# Fitting a minibinder to a peptidase inhibitor family I36 protein

How does a binder grip a surface of strands and loops where alanines and glycines lie among tyrosines and charged side chains? Small residues offer little to hold, and polar groups that give up water need new partners. This is the problem posed by our target, a peptidase inhibitor family I36 protein from Actinomadura.

Target sequence: MTVIMAATMGAALPPGAPSVPSTSPSVPHENYGNVGDIPKCRPGHVCAAVAYDGKYHVFDFYRYGTYRLSNWRGRGALVNEQAGGAAARIYDRSGAETACVAAGTATAGADWNRAAKIKLTTVRC

Starting minibinder, 74 residues: QLLRFLLRNFDGLVAVAAAEKIIRSSDSEEDRREAREFLRKMRNGELTLEEFRRFSRKFSEAVEDAAAELFGEN

Folding the sequences together gives this model.
């Protein structure tokens, strides 16, 4: 009786629904209905926006390192508020670098369909 | 693009794209002039937050269209 109720409450997503964008390792992220509701990217951080299900999923990266992207699709943007010459680099599945976003800059029109990883690094673009 | 403080926010990126679209394709010379002035002030660091908000409200359809193009699910 109780076991049946627990099983039914774990229902999966509807068939055909695209999987939710995520990263590994995980980073803080929030969803926003309007682009104007997205808060400023914090000093020292990198913020990436991914469209999904009519919302903007915004991921907040802080530590240097490489983050694998899962289920990132469409176009979006990345804002690099890191200090100095730190860079946010985007790589495709073959390991080729497709973009380098310098500290204190941003890019729009990022192609998340191709992106496999984001790397936060001290090496300048 | 190394534009000032507003381009380091997602709404600033969208507003620039909207202004560029107005300059490129609007039938209204007054609106094109206003969009050029918006970009000039932003580039020169002269744009106030109130001017940014006024532009975004006045051209809200262009702003929404630009957001859809930049973050397109389309």
């Amino acid at each position: 009786m109780t076991v049946i109720m627990a099983a039914t409450m774990g229902a999966a997503l509807p068939p055909g629904a695209p999987s939710v964008p995520s990263t590994s390792p995980s980073v803080p992220h929030e969803n926003y209905g309007n682009v104007g509701d997205i808060p400023k990217c914090r000093p020292g951080h990198v913020c990436a926006a991914v469209a999904y299900d009519g919302k903007y999923h915004v991921f907040d990266f802080y530590r240097y390192g490489t983050y694998r992207l899962s289920n990132w699709r469409g176009r979006g943007a990345l804002v690099n508020e890191q200090a100095g010459g730190a860079a946010a680099r985007i790589y495709d599945r073959s390991g080729a670098e497709t973009a380098c976003v310098a500290a204190g800059t941003a890019t729009a029109g990022a192609d998340w369909n191709r992106a496999a990883k984001i790397k936060l690094t001290t090496v300048r673009c | 693009q190394l534009l000032r403080f507003l381009l380091r926010n997602f709404d600033g990126l969208v507003a620039v794209a909207a202004a560029e679209k107005i300059i490129r394709s609007s039938d209204s010379e007054e609106d094109r002039r206003e969009a050029r002035e918006f970009l000039r002030k932003m580039r020169n660091g002269e744009l106030t937050l109130e001017e940014f908000r006024r532009f975004s409200r006045k051209f809200s359809e262009a702003v929404e269209d630009a957001a859809a193009e930049l973050f397109g699910e389309n």

All structures and binding effects here are computed, not measured. Mutations are always in the binder, and each mutant is made from and compared with the parent sequence, the best design so far.

## Helices 1 and 4

Q: Asp11 sits in helix 1, with no assignable contacts because the starting design has no reliable pose. What happens to binding in the Asp11Ile mutant?

A: It is predicted to go up, and this mutant becomes the parent sequence. Ile11 rests against target Gly36. A hydrocarbon side chain probably covers this spot more easily than a carboxylate, which is costly to remove from water.

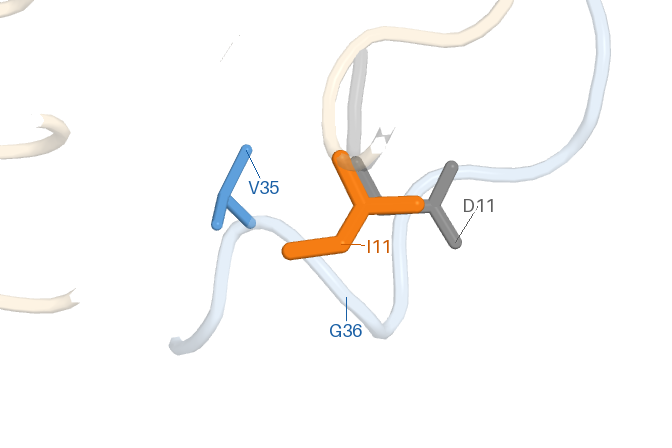
Asp11Ile beside target Val35 and Gly36, with the old side chain gray, the new one orange and target residues blue. The close-ups each come from a single predicted structure, whose polar contacts are dashed; only those that persist from model to model count as bonds in the text.

Q: Val16 in helix 1 has no lasting target contact, and Ala67 in helix 4 grazes target Val35 and Tyr56. Assuming a Val16Lys, Ala67Glu mutant were built, would it beat the parent sequence?

A: Yes, by a wide predicted margin, and both mutations are carried forward. Glu67 lies against both target residues and hydrogen-bonds to Tyr56, while Lys16 finds no steady partner. Binder Phe71 gains contact with target Val35, and binder Asn74 loses a backbone hydrogen bond to target Arg75. Glutamate's longer reach is a plausible explanation, but this mutant cannot separate the two mutations.

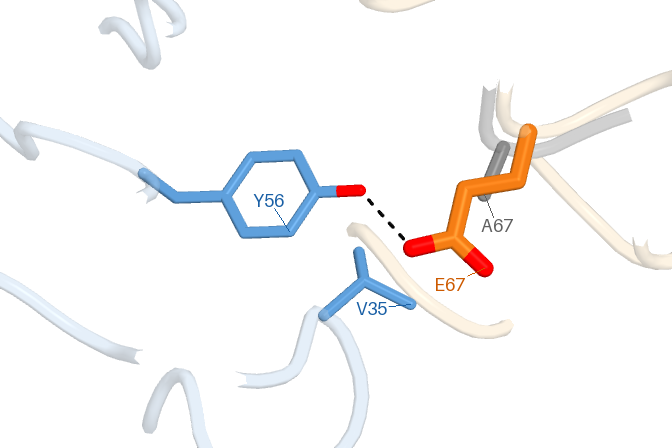
Ala67Glu with target Val35 and Tyr56.

Q: Ile11 touches target Gly36, while the binder's loop residue Phe59 has no stable target contact. Does Ile11Glu with Phe59His bring about stronger binding?

A: No, predicted binding weakens sharply. Glu11 still meets Gly36 and His59 remains unengaged, but binder Glu73 loses its contact with target Tyr52 and its hydrogen bond to the target's Gly54 backbone. Either a charge at the interface or a disturbed binder fold could be responsible.

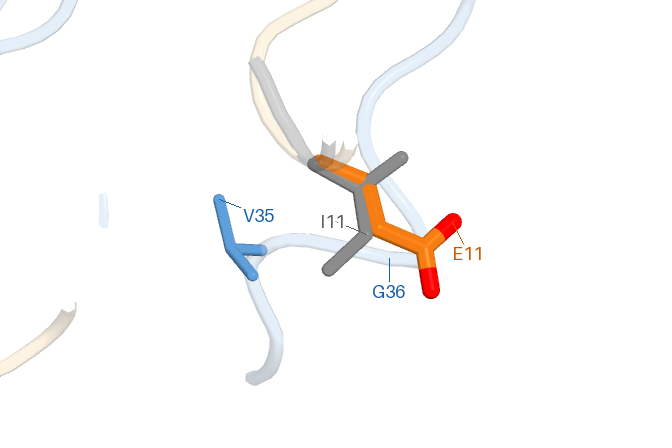
Ile11Glu with target Val35 and Gly36.

## The flanking loops and nearby helix positions

Q: Loop residue Arg8 touches target Gly104 and forms a salt bridge with target Glu81, near the like charge of target Lys40. Phe71, in the binder's tail, contacts target Val35, Ala49, Tyr56, Gly76 and Ala77. After Arg8Gln and Phe71Tyr, does the binder attach better?

A: No, it is predicted to attach far less well, and no reliable pose emerges. Glutamine removes the salt bridge's positive charge, and tyrosine adds a hydroxyl in largely nonpolar surroundings. Either could hurt.

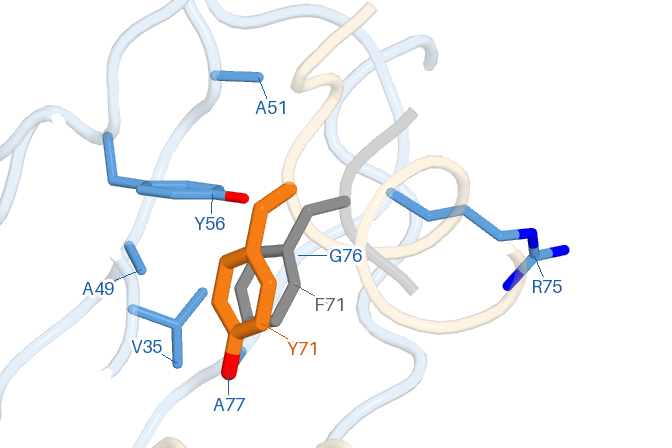
Phe71Tyr among target Val35, Ala49, Tyr56, Gly76 and Ala77.

Q: Is Arg8Lys, which replaces the binder's partner for target Glu81 and Gly104, likely to hurt the interaction?

A: Yes, it is expected to hurt. Lys8 keeps the Gly104 contact but loses Glu81. Positive charge alone seems insufficient, perhaps because the salt bridge needs arginine's longer reach and broad guanidinium group.

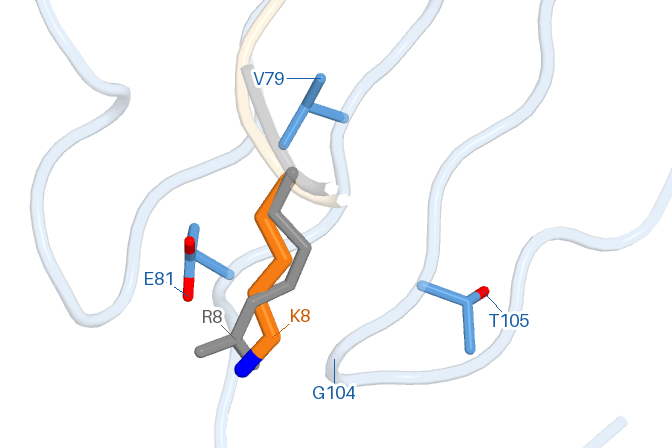
Arg8Lys with target Val79, Glu81, Gly104 and Thr105.

Q: Ile11 covers target Gly36. Weaker or stronger: the binder with Ile11Glu alone?

A: Much weaker, by prediction, so this mutation does harm without Phe59His. Glu11 still touches Gly36, which suggests that the trouble is chemical: a carboxylate partly shielded from water, with no compensating partner. The earlier gain on replacing Asp11 fits this reading.

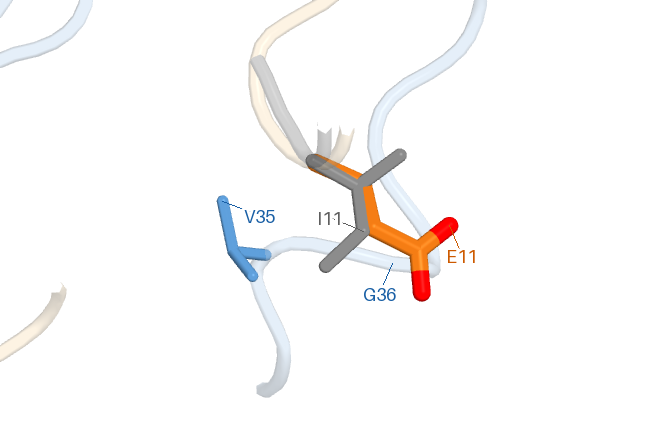
Ile11Glu beside target Val35 and Gly36.

Q: Arg8 pairs with target Glu81, and Phe71 occupies the patch around target Tyr56 and Ala77. What happens to binding in the Arg8Gln, Phe71Leu mutant?

A: It is predicted to fall steeply, leaving no dependable placement on the target. Glutamine cannot form the salt bridge, and leucine offers less surface than the ring. This pair alone cannot show which matters more.

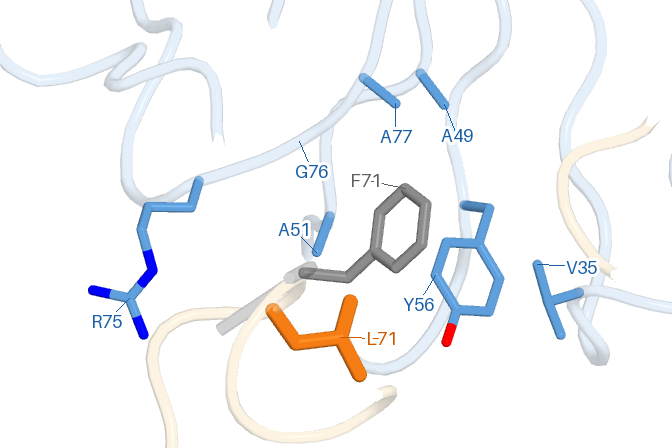
Phe71Leu, laid onto the parent sequence's pose, among target Val35, Ala49, Tyr56, Gly76 and Ala77.

Q: Glu67 contacts target Val35 and Tyr56, and the tail's Gly72 makes a backbone-to-backbone hydrogen bond with target Arg75. Would a Glu67Gln, Gly72Leu mutant beat the parent sequence?

A: No, it is expected to fall far short. Gln67 preserves glutamate's contacts, including the hydrogen bond, but Leu72 loses the backbone bond and only brushes target Gly74 and Arg75. Binder Glu73 also lets go of target Ala51, Tyr52 and Asp53. The tail may need glycine's conformational freedom, although the charge lost at position 67 could also matter.

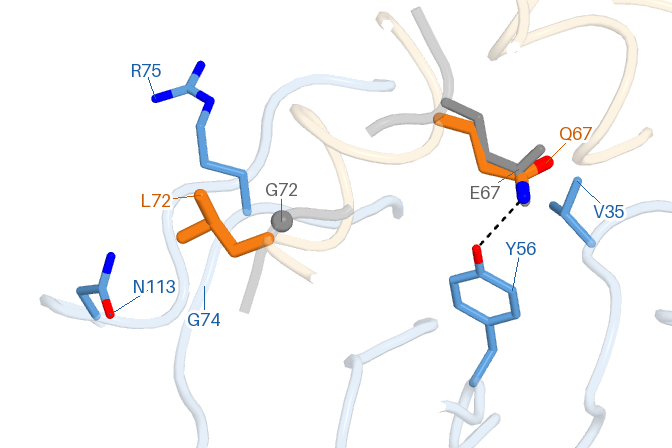
Glu67Gln and Gly72Leu with target Val35, Tyr56, Gly74, Arg75 and Asn113.

Q: Leu70, in helix 4, leans on target Ala108 and shares a backbone hydrogen bond with target Gly76. Does Leu70Phe bring about stronger binding?

A: No, modelled binding weakens greatly. Phe70 keeps the backbone bond but loses Ala108. Binder Glu69 loses its backbone bond to target Arg75, and binder Arg8 no longer lies close to target Lys40. The rigid ring probably fits this spot poorly and shifts the binder.

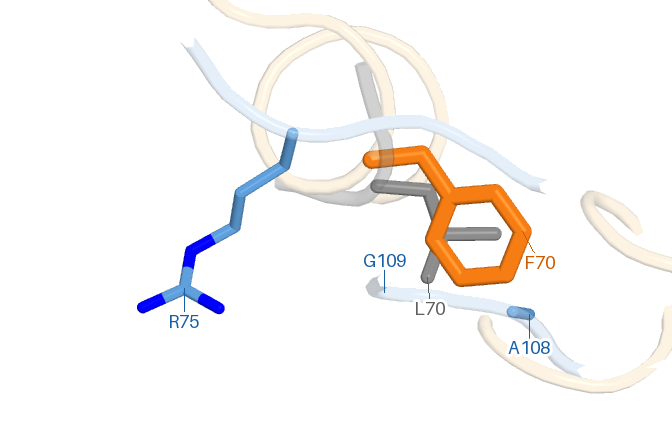
Leu70Phe with target Arg75, Ala108 and Gly109.

Q: Arg8 bridges to target Glu81, while Leu13 in helix 1 covers target Ala106 and Ala108. After Arg8Gln and Leu13Phe, does the binder attach better than before?

A: No, predicted attachment is far poorer, and the pose becomes uncertain. The ring may crowd the two alanines, but losing arginine could be enough to explain the result.

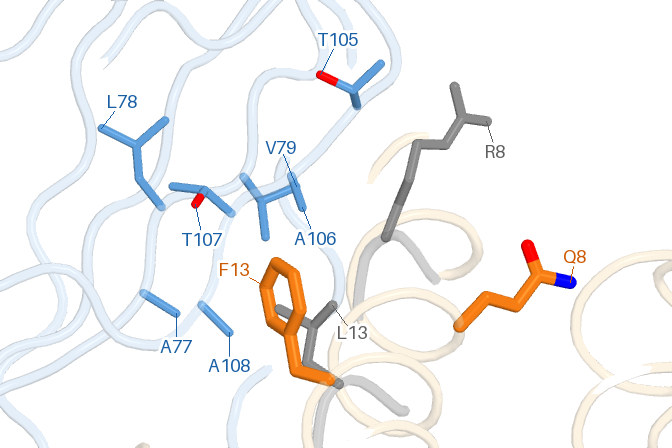
Arg8Gln and Leu13Phe, laid onto the parent sequence's pose, near target Val79, Thr105, Ala106 and Ala108.

Q: Loop residue Asn9 just reaches target Lys40, and Glu67 lies against target Val35 and hydrogen-bonds to target Tyr56. Is Asn9Asp with Glu67Ile likely to hurt the interaction?

A: Yes, the predicted harm is large, and no clear binding mode remains. Isoleucine's side chain cannot hydrogen-bond to Tyr56, which may be the cost. Aspartate might attract Lys40, but its own effect is unresolved.

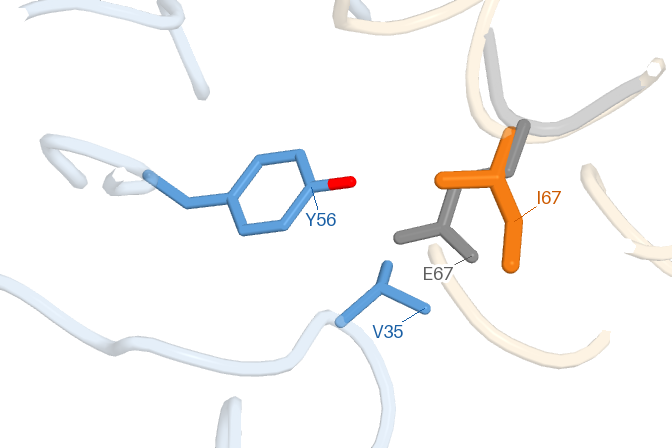
Glu67Ile, laid onto the parent sequence's pose, with target Val35 and Tyr56.

Q: Asn9 grazes target Lys40, and Asp65 in helix 4 has no persistent target contact. Weaker or stronger: the binder with Asn9Thr and Asp65Ala?

A: Stronger, as modelled, and this mutant becomes the parent sequence. Thr9 settles against Lys40, while Ala65 has no steady partner on the target. Threonine may fit the lysine better, and alanine may stabilize helix 4; neither can be credited alone.

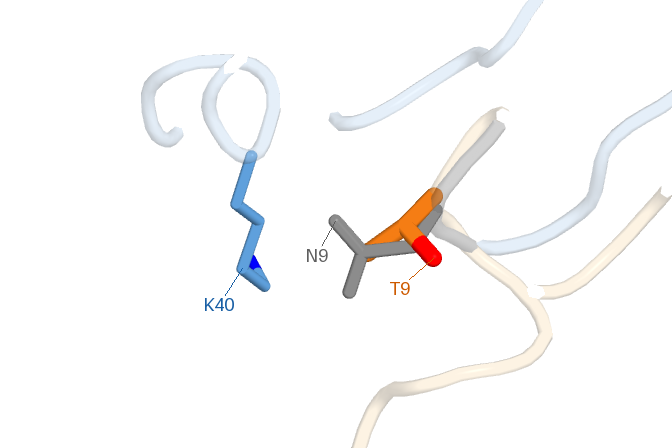
Asn9Thr beside target Lys40.

## Along target Arg75 and Tyr56

Q: Glu69, in helix 4, hydrogen-bonds through its backbone to target Arg75. What happens to binding in the Glu69Ser mutant?

A: It is predicted to stay put, and the parent sequence is retained. Ser69 only skims Arg75, so neither the acidic side chain nor that hydrogen bond appears essential.

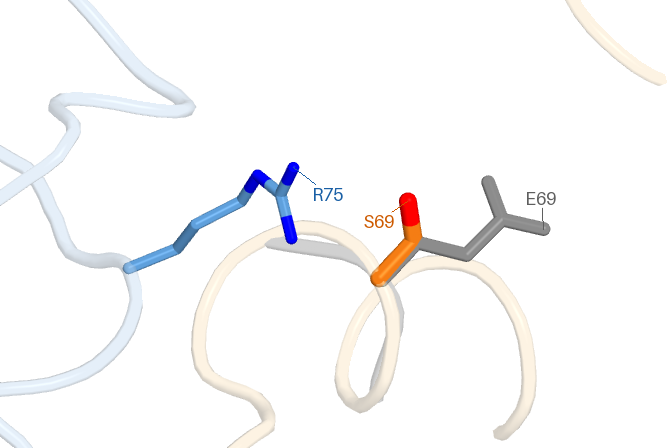
Glu69Ser beside target Arg75.

Q: Glu69Asp shortens the same neighbour of target Arg75 and keeps its charge. If built, would this mutant beat the parent sequence?

A: Probably not; they are predicted to be about even, so Glu69 stays. Asp69 keeps the backbone bond to Arg75, which seems not to depend on the length of the acidic side chain.

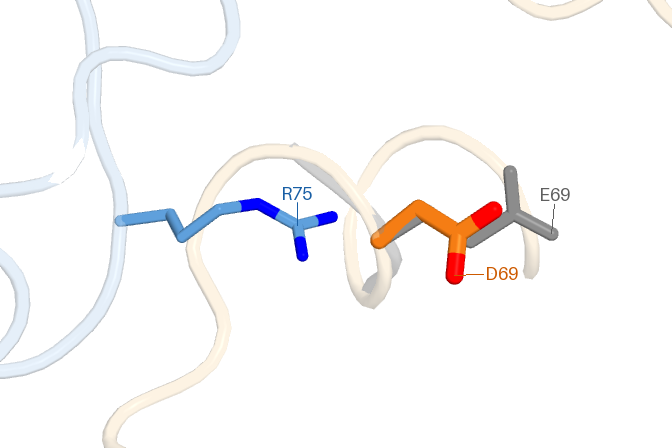
Glu69Asp beside target Arg75.

Q: Glu67 engages target Val35 and Tyr56, and Phe71 now rests on target Tyr56, Gly76 and Ala77. Does Glu67Met with Phe71Val bring about stronger binding?

A: No, computed binding is much weaker, with no trustworthy pose. Methionine is a poor hydrogen-bond partner for Tyr56, and valine may be too short to span the patch beneath the ring. Either or both could be responsible.

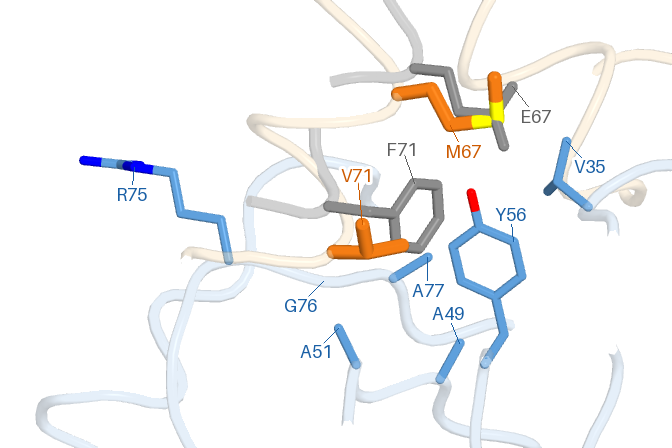
Phe71Val and Glu67Met among target Val35, Ala49, Tyr56, Gly76 and Ala77.

Q: Glu69Lys reverses the charge of the residue whose backbone bonds to target Arg75. Does the binder then attach better?

A: No, it is expected to attach about as before, and the mutation is not kept. Lys69 makes only glancing contact with Arg75. Acidic, neutral and basic residues all fare alike here, suggesting that this side chain contributes little.

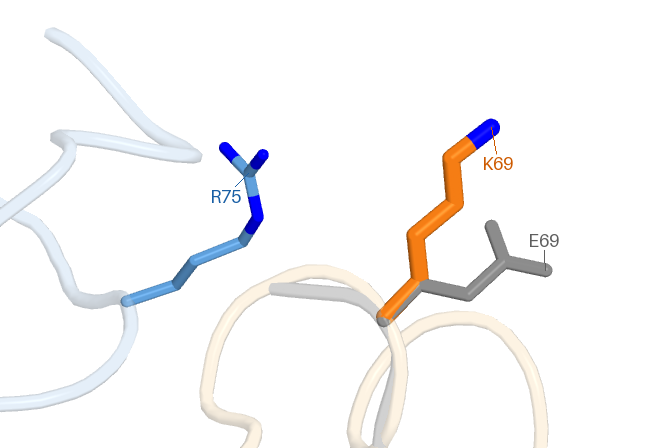
Glu69Lys beside target Arg75.

Q: Phe71 covers target Tyr56, Gly76 and Ala77. Is Phe71Leu on its own likely to hurt the interaction?

A: No, predicted binding stays about the same, and the parent sequence keeps Phe71. Leu71 reaches all three residues, although binder Val14 loses target Val35 and binder Glu69 loses its bond to target Arg75. A sizeable nonpolar side chain seems sufficient without a ring. This points to Arg8Gln as the main liability in the earlier Arg8Gln, Phe71Leu mutant, though the parent sequence has since changed.

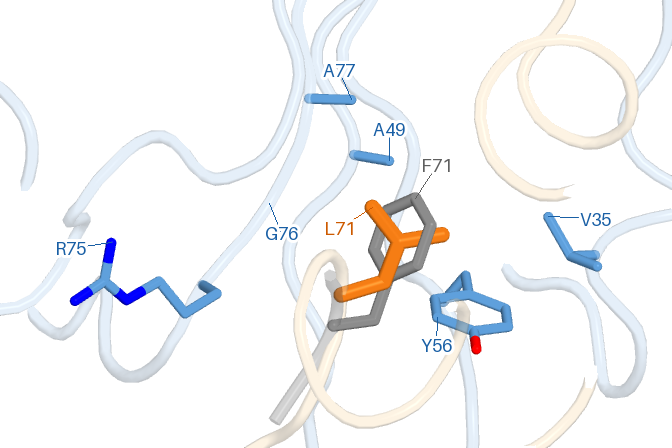
Phe71Leu among target Val35, Ala49, Tyr56, Gly76 and Ala77.

## The tail at target Ala51 to Gly54

Q: Arg8 pairs with target Glu81. In the tail, Glu73 lies against target Ala51 and Tyr52 and hydrogen-bonds to the backbone of target Asp53 and Gly54. Weaker or stronger: the binder with Arg8Tyr and Glu73Tyr?

A: Far weaker, by prediction, and without a well-defined pose. Tyrosine can neither form the salt bridge nor easily mimic a carboxylate accepting backbone hydrogen bonds, so two polar anchors are probably lost together.

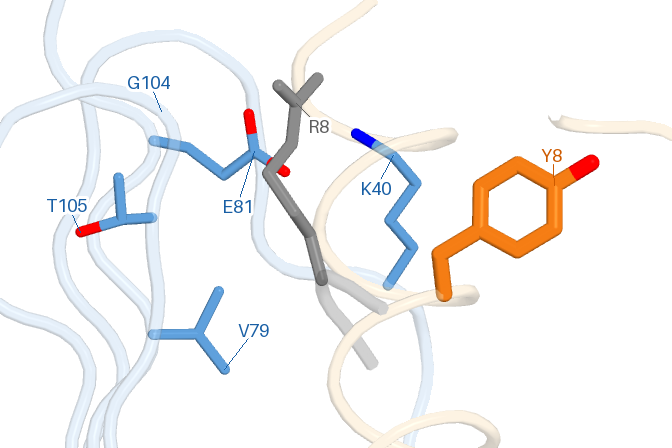
Arg8Tyr, laid onto the parent sequence's pose, with target Lys40, Val79, Glu81, Gly104 and Thr105.

Q: Glu67 hydrogen-bonds to target Tyr56, and Glu73 to the backbone of target Asp53 and Gly54. What happens to binding with Glu67Tyr and Glu73Tyr?

A: It is predicted to drop sharply, and the binder cannot be placed reliably. The bulky rings may fail to fit where the flexible glutamates reach their partners, but the share of each mutation is unknown.

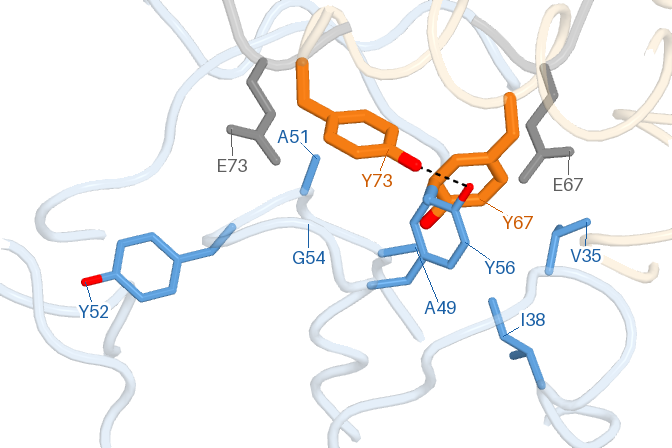
Glu73Tyr and Glu67Tyr among target Val35, Ala51, Tyr52, Gly54 and Tyr56.

## The whole interface

The best design carries Asn9Thr, Asp11Ile, Val16Lys, Asp65Ala and Ala67Glu. It is predicted to bind far better than the starting design, with a confidently modelled interface.

Final sequence: QLLRFLLRTFIGLVAKAAAEKIIRSSDSEEDRREAREFLRKMRNGELTLEEFRRFSRKFSEAVEAAEAELFGEN

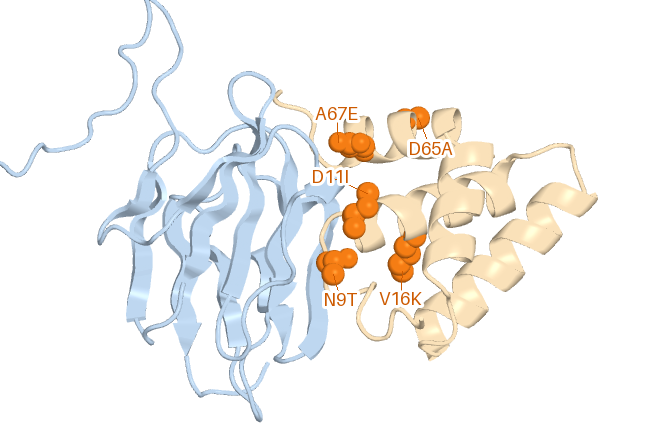
The final complex, with the target pale blue, the binder pale orange and the side chains that differ from the start as orange spheres.

The predictions favor a binder that holds this target with two segments. Around helix 1, they favor arginine at position 8 for target Glu81, and nonpolar isoleucine at 11 against target Val35 and Gly36. Binder Phe5 and Thr9 meet target Lys40, Leu13 meets target Ala106, and Val14 meets target Val35. Binder Phe10, never mutated, spreads across target Ile38, Cys47, Ala48, Ala49, Ala77 and Val79.

In helix 4 and the tail, they favor glutamate at 67 to hydrogen-bond with target Tyr56, leucine at 70 against target Ala108, and phenylalanine or leucine at 71. Binder Leu70 and Gly72 pair with the backbone of the target's Arg75–Gly76 strand, and Glu73 grips the backbone of target Asp53 and Gly54. The preferences at 67, 72 and 73 rest on double mutants and are less certain, while position 69 accepts serine, aspartate or lysine.

The predictions argue against an acid at 11, phenylalanine at 70, and even the conservative exchange of Arg8 for lysine. More tentatively, they discourage hydrophobic residues at 67, valine at 71, leucine at 72 and tyrosine at 73.